The target is the chaperone NapD from Alphaproteobacteria.

Target sequence: MSISSLVMHVRPEAIDAVTVALGEFEGVELHAVTEDSRLVVTVDQPDNRKASDTLTRLQGLSGVLNASLIYNYFEPDTDAKEEGDDSL

Starting nanobody, numbered sequentially along the chain: QVQLVESGGGLVQSGDSLRLSCTASGRLSDYLAMGWYRQAPGKRRELVADIDINGGTLYADSVKGRFTISRDNTKDTVYLQMNSLKPEDTAVYYCNALARSDYKEYWGKGTQVTVSS

The two are predicted to dock like this:
């Protein structure tokens, strides 16, 4: 399970088109569009590889200046917590 | 309540350098991204540089190679180092921040940068 939070910068004239395009992506949700053309987006995918593939496709949308990974939560299907790092 | 305080603006000559500072209330980890925008008289406000919470950067084409955005989490401050300034860089420079808590953008009051020939 991989949940990523992104901030996308989009050209102002492309916001409507990008917003529509985001609706075509499985596991992608738009949370906010700001006055200065930042979009707050989450990517919920089965694993980090699919999340990375999705991020790459979002970065390639016409009018997207960048898509910054802000936060990523990843939980593997198998819990190996016993030998997980407890260090700070 | 988000507060952003800019400093470092002034009058300089073409070719000079300036460093702008923006100190944010709370901690920089409270903001998903921070950046600098500028507005010259009669023009629309435009992005100059942006830095996200993890240090990823974005620059306007007109300033690439001359301007550097950076952050110091220990001082809760974002900097814009402006080198090789040109008269075209004359504008009011605004600090901007995207708050994590409400996904809203907040603005400083701006600092004037004037570059004479």
């Amino acid at each position: 399970m991989s949940i990523s939070s992104l901030v996308m910068h989009v050209r102002p004239e492309a916001i409507d088109a990008v917003t529509v395009a985001l609706g075509e992506f499985e596991g992608v949700e738009l949370h906010a569009v700001t006055e200065d053309s930042r979009l707050v987006v989450t990517v919920d995918q089965p694993d980090n590889r699919k999340a990375s593939d999705t991020l790459t496709r979002l970065q390639g949308l016409s009018g997207v200046l960048n898509a910054s990974l802000i936060y990523n939560y990843f939980e593997p299907d198998t819990d190996a917590k016993e030998e997980g790092d407890d260090s700070l | 309540q988000v507060q952003l305080v800019e400093s470092g603006g002034g009058l300089v000559q073409s070719g000079d350098s300036l460093r702008l500072s923006c100190t944010a209330s709370g901690r920089l980890s409270d903001y998903l991204a921070m950046g600098w925008y500028r507005q010259a008289p009669g023009k629309r406000r435009e992005l100059v540089a942006d830095i996200d919470i993890n240090g990823g950067t974005l620059y306007a084409d007109s300033v690439k190679g001359r301007f550097t955005i950076s952050r110091d989490n220990t001082k809760d401050t974002v900097y814009l180092q402006m080198n090789s300034l040109k008269p075209e860089d004359t504008a009011v420079y605004y600090c901007n921040a995207l708050a994590r808590s409400d996904y809203k953008e907040y603005w400083g009051k701006g600092t004037q940068v004037t570059v004479s020939s």

All structures and changes in binding described here are a computational model's predictions, not experimental observations.

Trial 1. What happens with N54→D + L58→I in the nanobody's CDR2? The starting design has no reliable placement on the target, so neither original residue has an identifiable partner.

Result: The variant underperforms the start in silico. Adding a negative charge and moving a side-chain branch leave the placement uncertain, with no contacts to explain the decline.

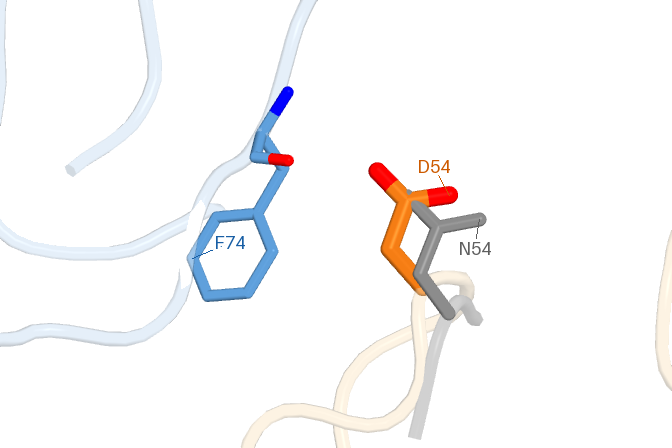
N54→D near target F74, with the old binder laid onto the new pose, the old side chain gray, the new one orange and target residues blue. In every panel, a dashed line is a polar contact in that particular model; only those that persist from model to model count as bonds in the text.

Trial 2. How does the starting design respond to D50→N + Y103→H? These positions lie in CDR2 and CDR3, and again neither has dependable contacts.

Result: This pair is inferior by the score. It removes a charge and shrinks an aromatic ring, but the binder remains unsettled, so the cause is unclear.

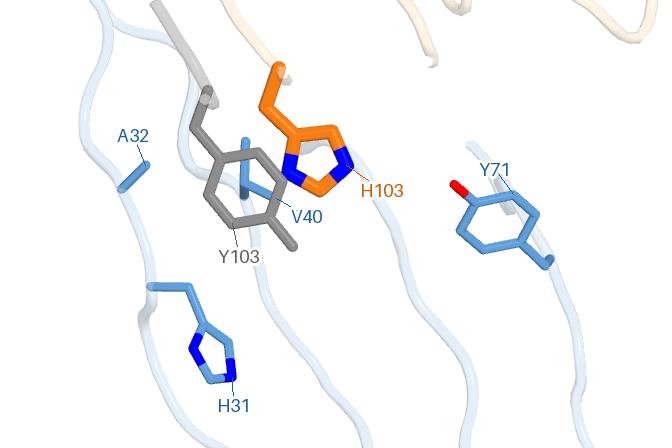
Y103→H with target H31, A32, V40 and Y71.

Trial 3. What about A33→E + L58→F, an acid in CDR1 and an aromatic ring in CDR2? Neither old residue has an established partner.

Result: The variant outperforms the start in silico and becomes the current lead. A defined pose emerges, with binder E33 resting against target V7 and forming a salt bridge with R38, while binder F58 lies against target H9, L65 and N66. A charge pair and a broad ring plausibly anchor the nanobody to these strands, though their contributions cannot be separated.

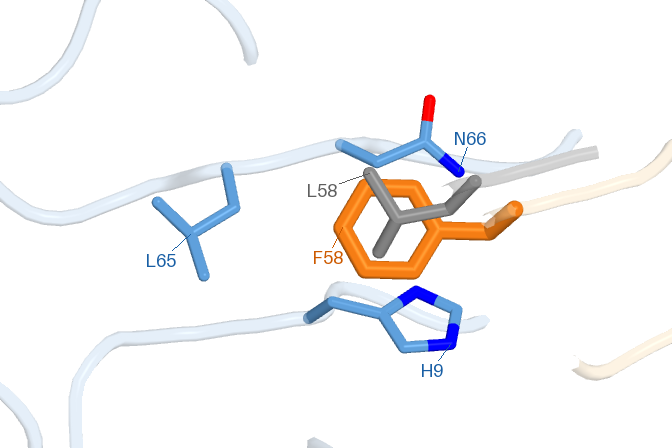
L58→F with target H9, L65 and N66.

Trial 4. Where does L32→I + Y103→E take the current lead? In CDR1, L32 touches target V7; in CDR3, Y103 covers target H31, A32 and V40.

Result: It underperforms by a wide margin in silico, and the pose becomes unreliable. Glutamate is probably a poor substitute for a ring on this partly nonpolar patch, although isoleucine's different shape may also matter.

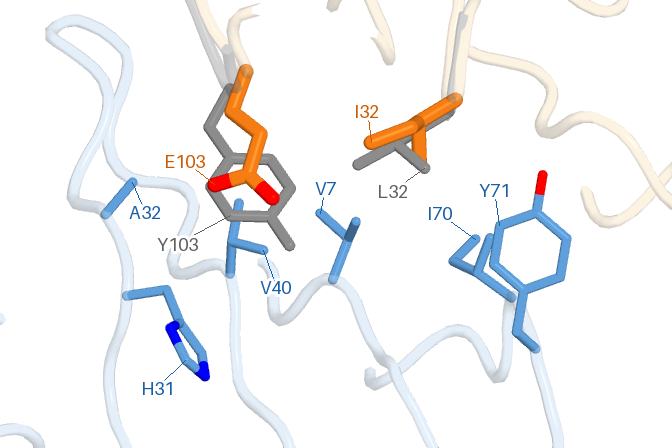
L32→I + Y103→E laid onto the earlier design's pose, with target V7, H31, A32, V40, I70 and Y71.

Trial 5. What follows from N96→M + L98→I in CDR3? Binder N96 hydrogen-bonds to target R38, and L98 nestles against target V7 and R38.

Result: By the score, the variant is far inferior to the current lead. It no longer has a clear placement. Methionine cannot reproduce the amide's hydrogen bonding, and isoleucine branches closer to the backbone, so either could upset the fit around target R38.

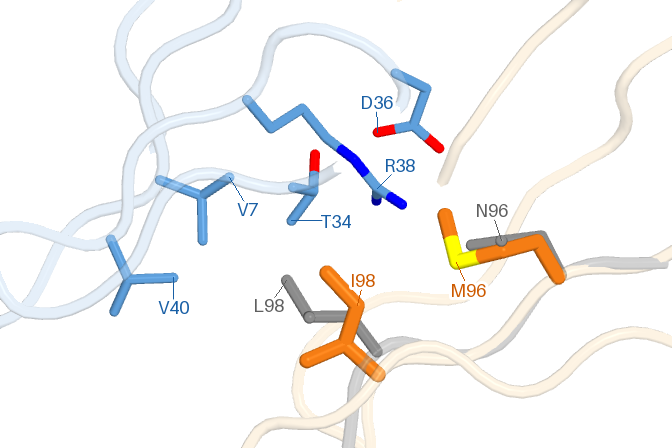
N96→M + L98→I laid onto the earlier design's pose, with target V7, T34, D36, R38 and V40.

Trial 6. How does L32→T + R100→N fare? Binder L32 meets target V7, while R100 in CDR3 both leans on and hydrogen-bonds to target Y71.

Result: The pair underperforms the current lead in silico. Binder T32 touches target I70 instead, and N100 finds no lasting partner. Binder L98 also leaves target V7, although framework W107 gains contact with target D36. The shorter side chains probably leave V7 and Y71 less well covered.

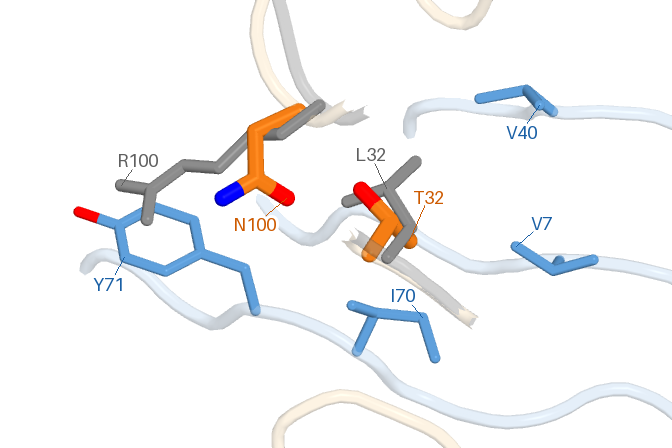
L32→T + R100→N with target V7, V40, I70 and Y71.

Trial 7. What do R100→I + E105→H do? Binder R100 engages target Y71. In CDR3, E105 touches target T34, hydrogen-bonds to the E35 backbone and forms a salt bridge with R38, but sits near the like charges of E35 and D36.

Result: The variant is much inferior by the score, and its pose is uncertain. Isoleucine cannot hydrogen-bond through its side chain, and histidine may fit poorly beside the target loop. Any relief of charge repulsion appears insufficient to compensate.

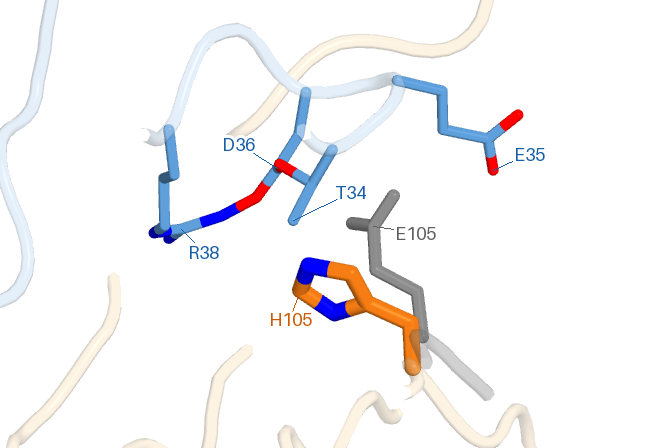
E105→H with target T34, E35, D36 and R38.

Trial 8. And L98→D + E105→N? Binder L98 lies against target V7 and R38, while E105 pairs with R38 beside the target's acidic loop.

Result: In silico, this variant greatly underperforms the current lead. No dependable pose remains. Placing aspartate against nonpolar V7 is a likely cost, though asparagine may share the responsibility.

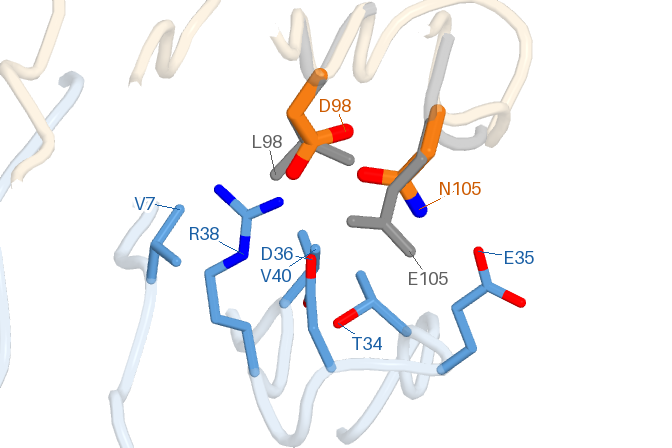
L98→D + E105→N laid onto the earlier design's pose, with target V7, T34, E35, D36, R38 and V40.

Trial 9. What comes of K104→R + E105→S in CDR3? Binder K104 has no consistent partner, while E105 faces both attraction from target R38 and repulsion from E35 and D36.

Result: Superior by the score, this variant becomes the current lead. Binder R104 still makes no lasting contact, but S105 hydrogen-bonds to target D36 and R38. Binder E33 gains contact with target H9 and a hydrogen bond to S68. Binder D50 trades its hydrogen bond to H9 for packing, and framework Y37 loses its bond to target D36. Serine plausibly removes repulsion while fitting where larger neutral residues may not, though R104 could contribute indirectly.

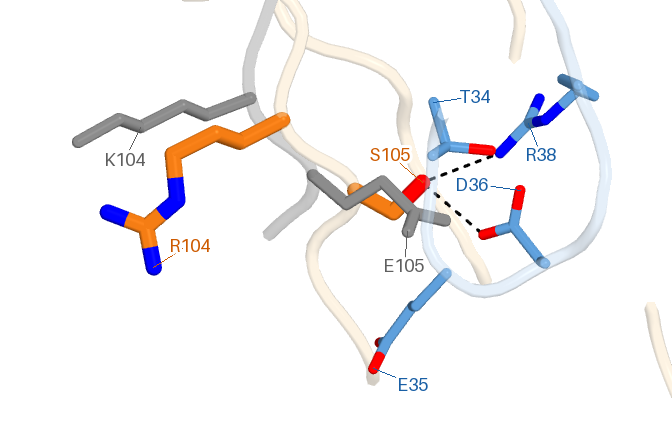
K104→R + E105→S with target T34, E35, D36 and R38.

Trial 10. What is the effect of N54→E + R100→Y? Binder N54 hydrogen-bonds to the backbone of target L69 and I70, while R100 now has no stable contact.

Result: The variant heavily underperforms the current lead in silico. Binder E54 only grazes target I70 and Y71, and Y100 just brushes target S5. Amid other shifts, binder D50 loses its salt bridge to target R38. Asparagine can donate hydrogen bonds to an exposed backbone and a carboxylate cannot, which may explain part of the loss.

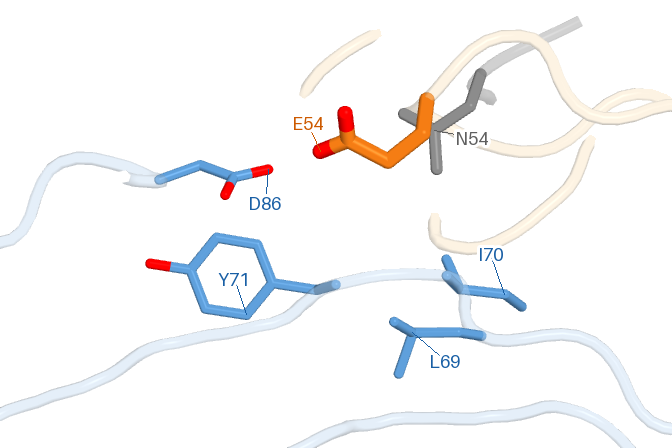
N54→E with target L69, I70, Y71 and D86.

Trial 11. What if the charges move, with D50→H + N96→E? Binder D50 touches target H9 and forms a salt bridge with R38, while N96 hydrogen-bonds to target D36 and R38.

Result: By the score, the outcome is greatly inferior. Binder H50 keeps the H9 contact without the salt bridge. E96 makes its own bridge to R38, but brings negative charge close to D36, and binder W107 loses its hold on target E35 and D36. An acid seems better placed at position 50 than beside the acidic loop.

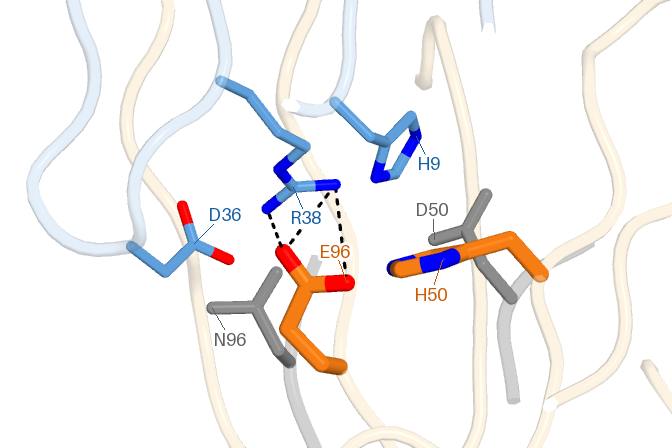
D50→H + N96→E with target H9, D36 and R38.

Trial 12. How do L32→F + R100→E compare with the current lead? Binder L32 touches target V7, and R100 remains without a regular partner.

Result: The pair outperforms it in silico and takes over as the current lead. Binder F32 spans target V7, I70 and Y71, while E100 lies against Y71 and hydrogen-bonds to it. Binder S105 gives up its bond to target R38. The larger ring probably covers the hydrophobic patch more fully, with glutamate securing its edge, but neither mutation is tested alone.

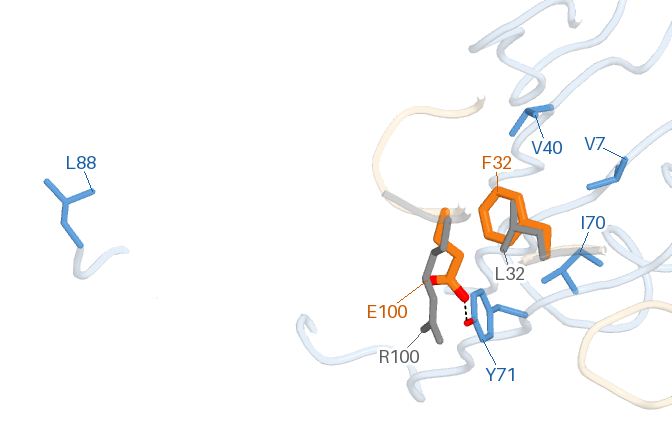
L32→F + R100→E with target V7, V40, I70, Y71 and L88.

Trial 13. What changes with S29→A + S105→Q? In CDR1, S29 only skims target Y71, while binder S105 hydrogen-bonds to target D36.

Result: This variant is far inferior to the current lead by the score. Binder A29 has no persistent contact, and Q105 reaches target T34 and R38 instead of D36. Despite some new contacts elsewhere, binder E33 loses its hydrogen bonds to target H9 and S68, and D50 stops packing against H9. The longer glutamine may shift the binder, though losing the hydroxyl at position 29 could also count.

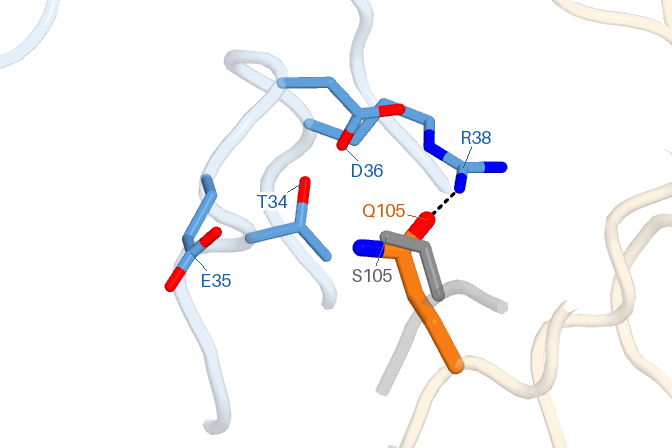
S105→Q with target T34, E35, D36 and R38.

Trial 14. Where does N54→A + F58→Y leave the design? Binder N54 bonds to the backbone of target L69 and I70, and F58 covers target H9, L65 and N66.

Result: It underperforms the current lead sharply in silico. Binder A54 makes only glancing contact with L69 and I70, and Y58 retains just N66. Alanine cannot supply the amide's hydrogen bonds, and tyrosine's hydroxyl may displace the ring.

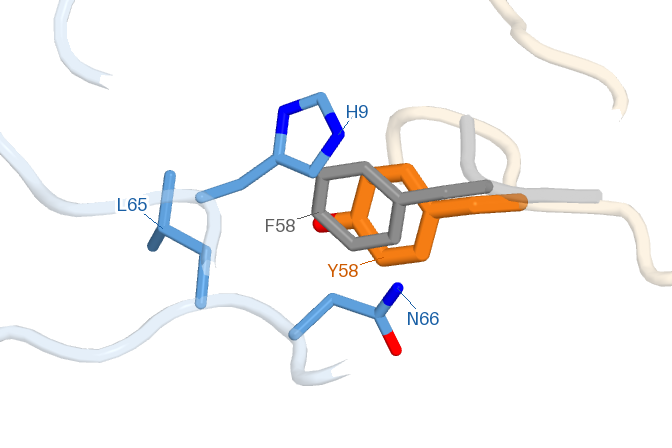
F58→Y with target H9, L65 and N66.

Trial 15. What happens under D50→S + F58→W? Binder D50 pairs with target R38 and touches H9, which F58 also contacts along with L65 and N66.

Result: The variant proves much inferior by the score. Binder S50 loses the salt bridge and scarcely reaches H9. W58 hydrogen-bonds to the L65 backbone and touches N66, but leaves H9, which binder L47 now contacts. Binder E33 loses its contacts with target V7 and S68. The missing charge and bulkier ring may both unsettle the fit.

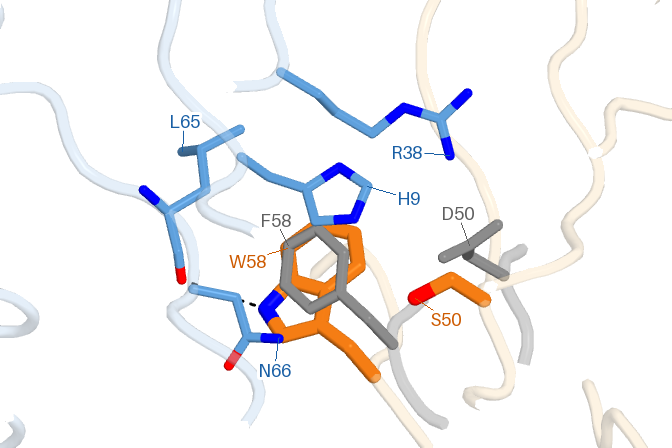
D50→S + F58→W with target H9, R38, L65 and N66.

Trial 16. How does the current lead respond to S29→V + F58→H? Binder S29 lightly touches target Y71, and F58 rests on target H9, L65 and N66.

Result: In silico the variant underperforms severely, and its placement becomes uncertain. Histidine's smaller, more polar ring may cover this patch poorly, although an effect of valine on CDR1 cannot be excluded.

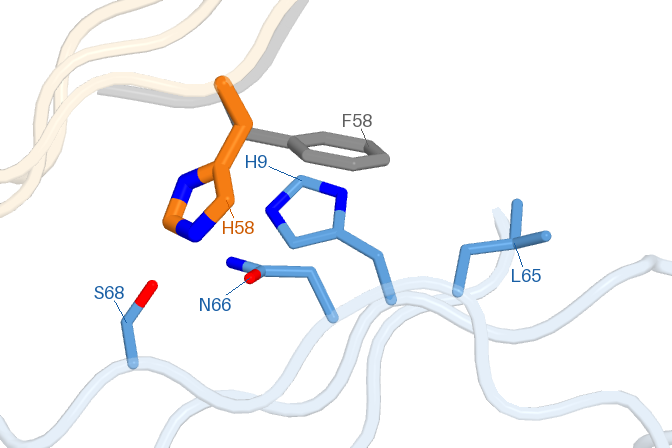
F58→H laid onto the earlier design's pose, with target H9, L65, N66 and S68.

The best design overall comes from trial 12 and carries L32→F + A33→E + L58→F + R100→E + K104→R + E105→S. It far outperforms the start in silico, and its predicted interface is moderately confident.

Final sequence: QVQLVESGGGLVQSGDSLRLSCTASGRLSDYFEMGWYRQAPGKRRELVADIDINGGTFYADSVKGRFTISRDNTKDTVYLQMNSLKPEDTAVYYCNALAESDYRSYWGKGTQVTVSS

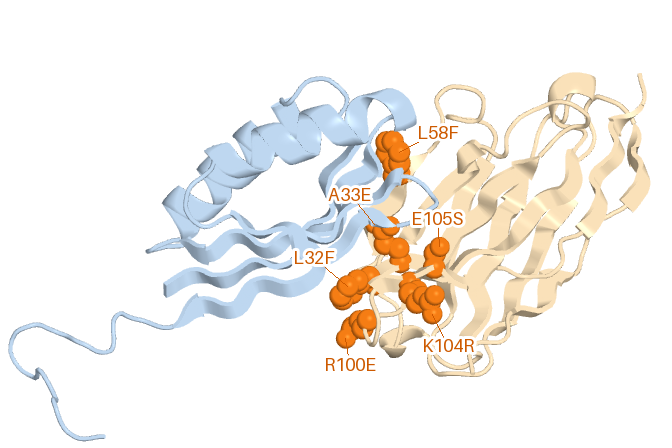
The final complex, with the target pale blue, the binder pale orange and side chains that differ from the start shown as orange spheres.

So what does NapD want from a binder? The predictions favor hydrophobic coverage of its strands: binder F32 over target V7, I70 and Y71, F58 over H9, L65 and N66, L98 against V7 and R38, and Y103 over H31, A32 and V40.

They also favor carefully placed polar groups. Binder E33 and D50 pair with target R38, E100 bonds to target Y71, and the N54 amide meets the backbone of target L69 and I70. At the target's acidic E35 and D36, the preferred partners are neutral hydrogen-bonders: binder N96, a small S105 and framework W107.

The predictions argue against acids at binder positions 54, 96, 98 and 103, against removing the charge at 50, against enlarging S105, and against replacing F58 with another ring. Because every mutation is tried with a partner, these preferences for individual positions remain inferences.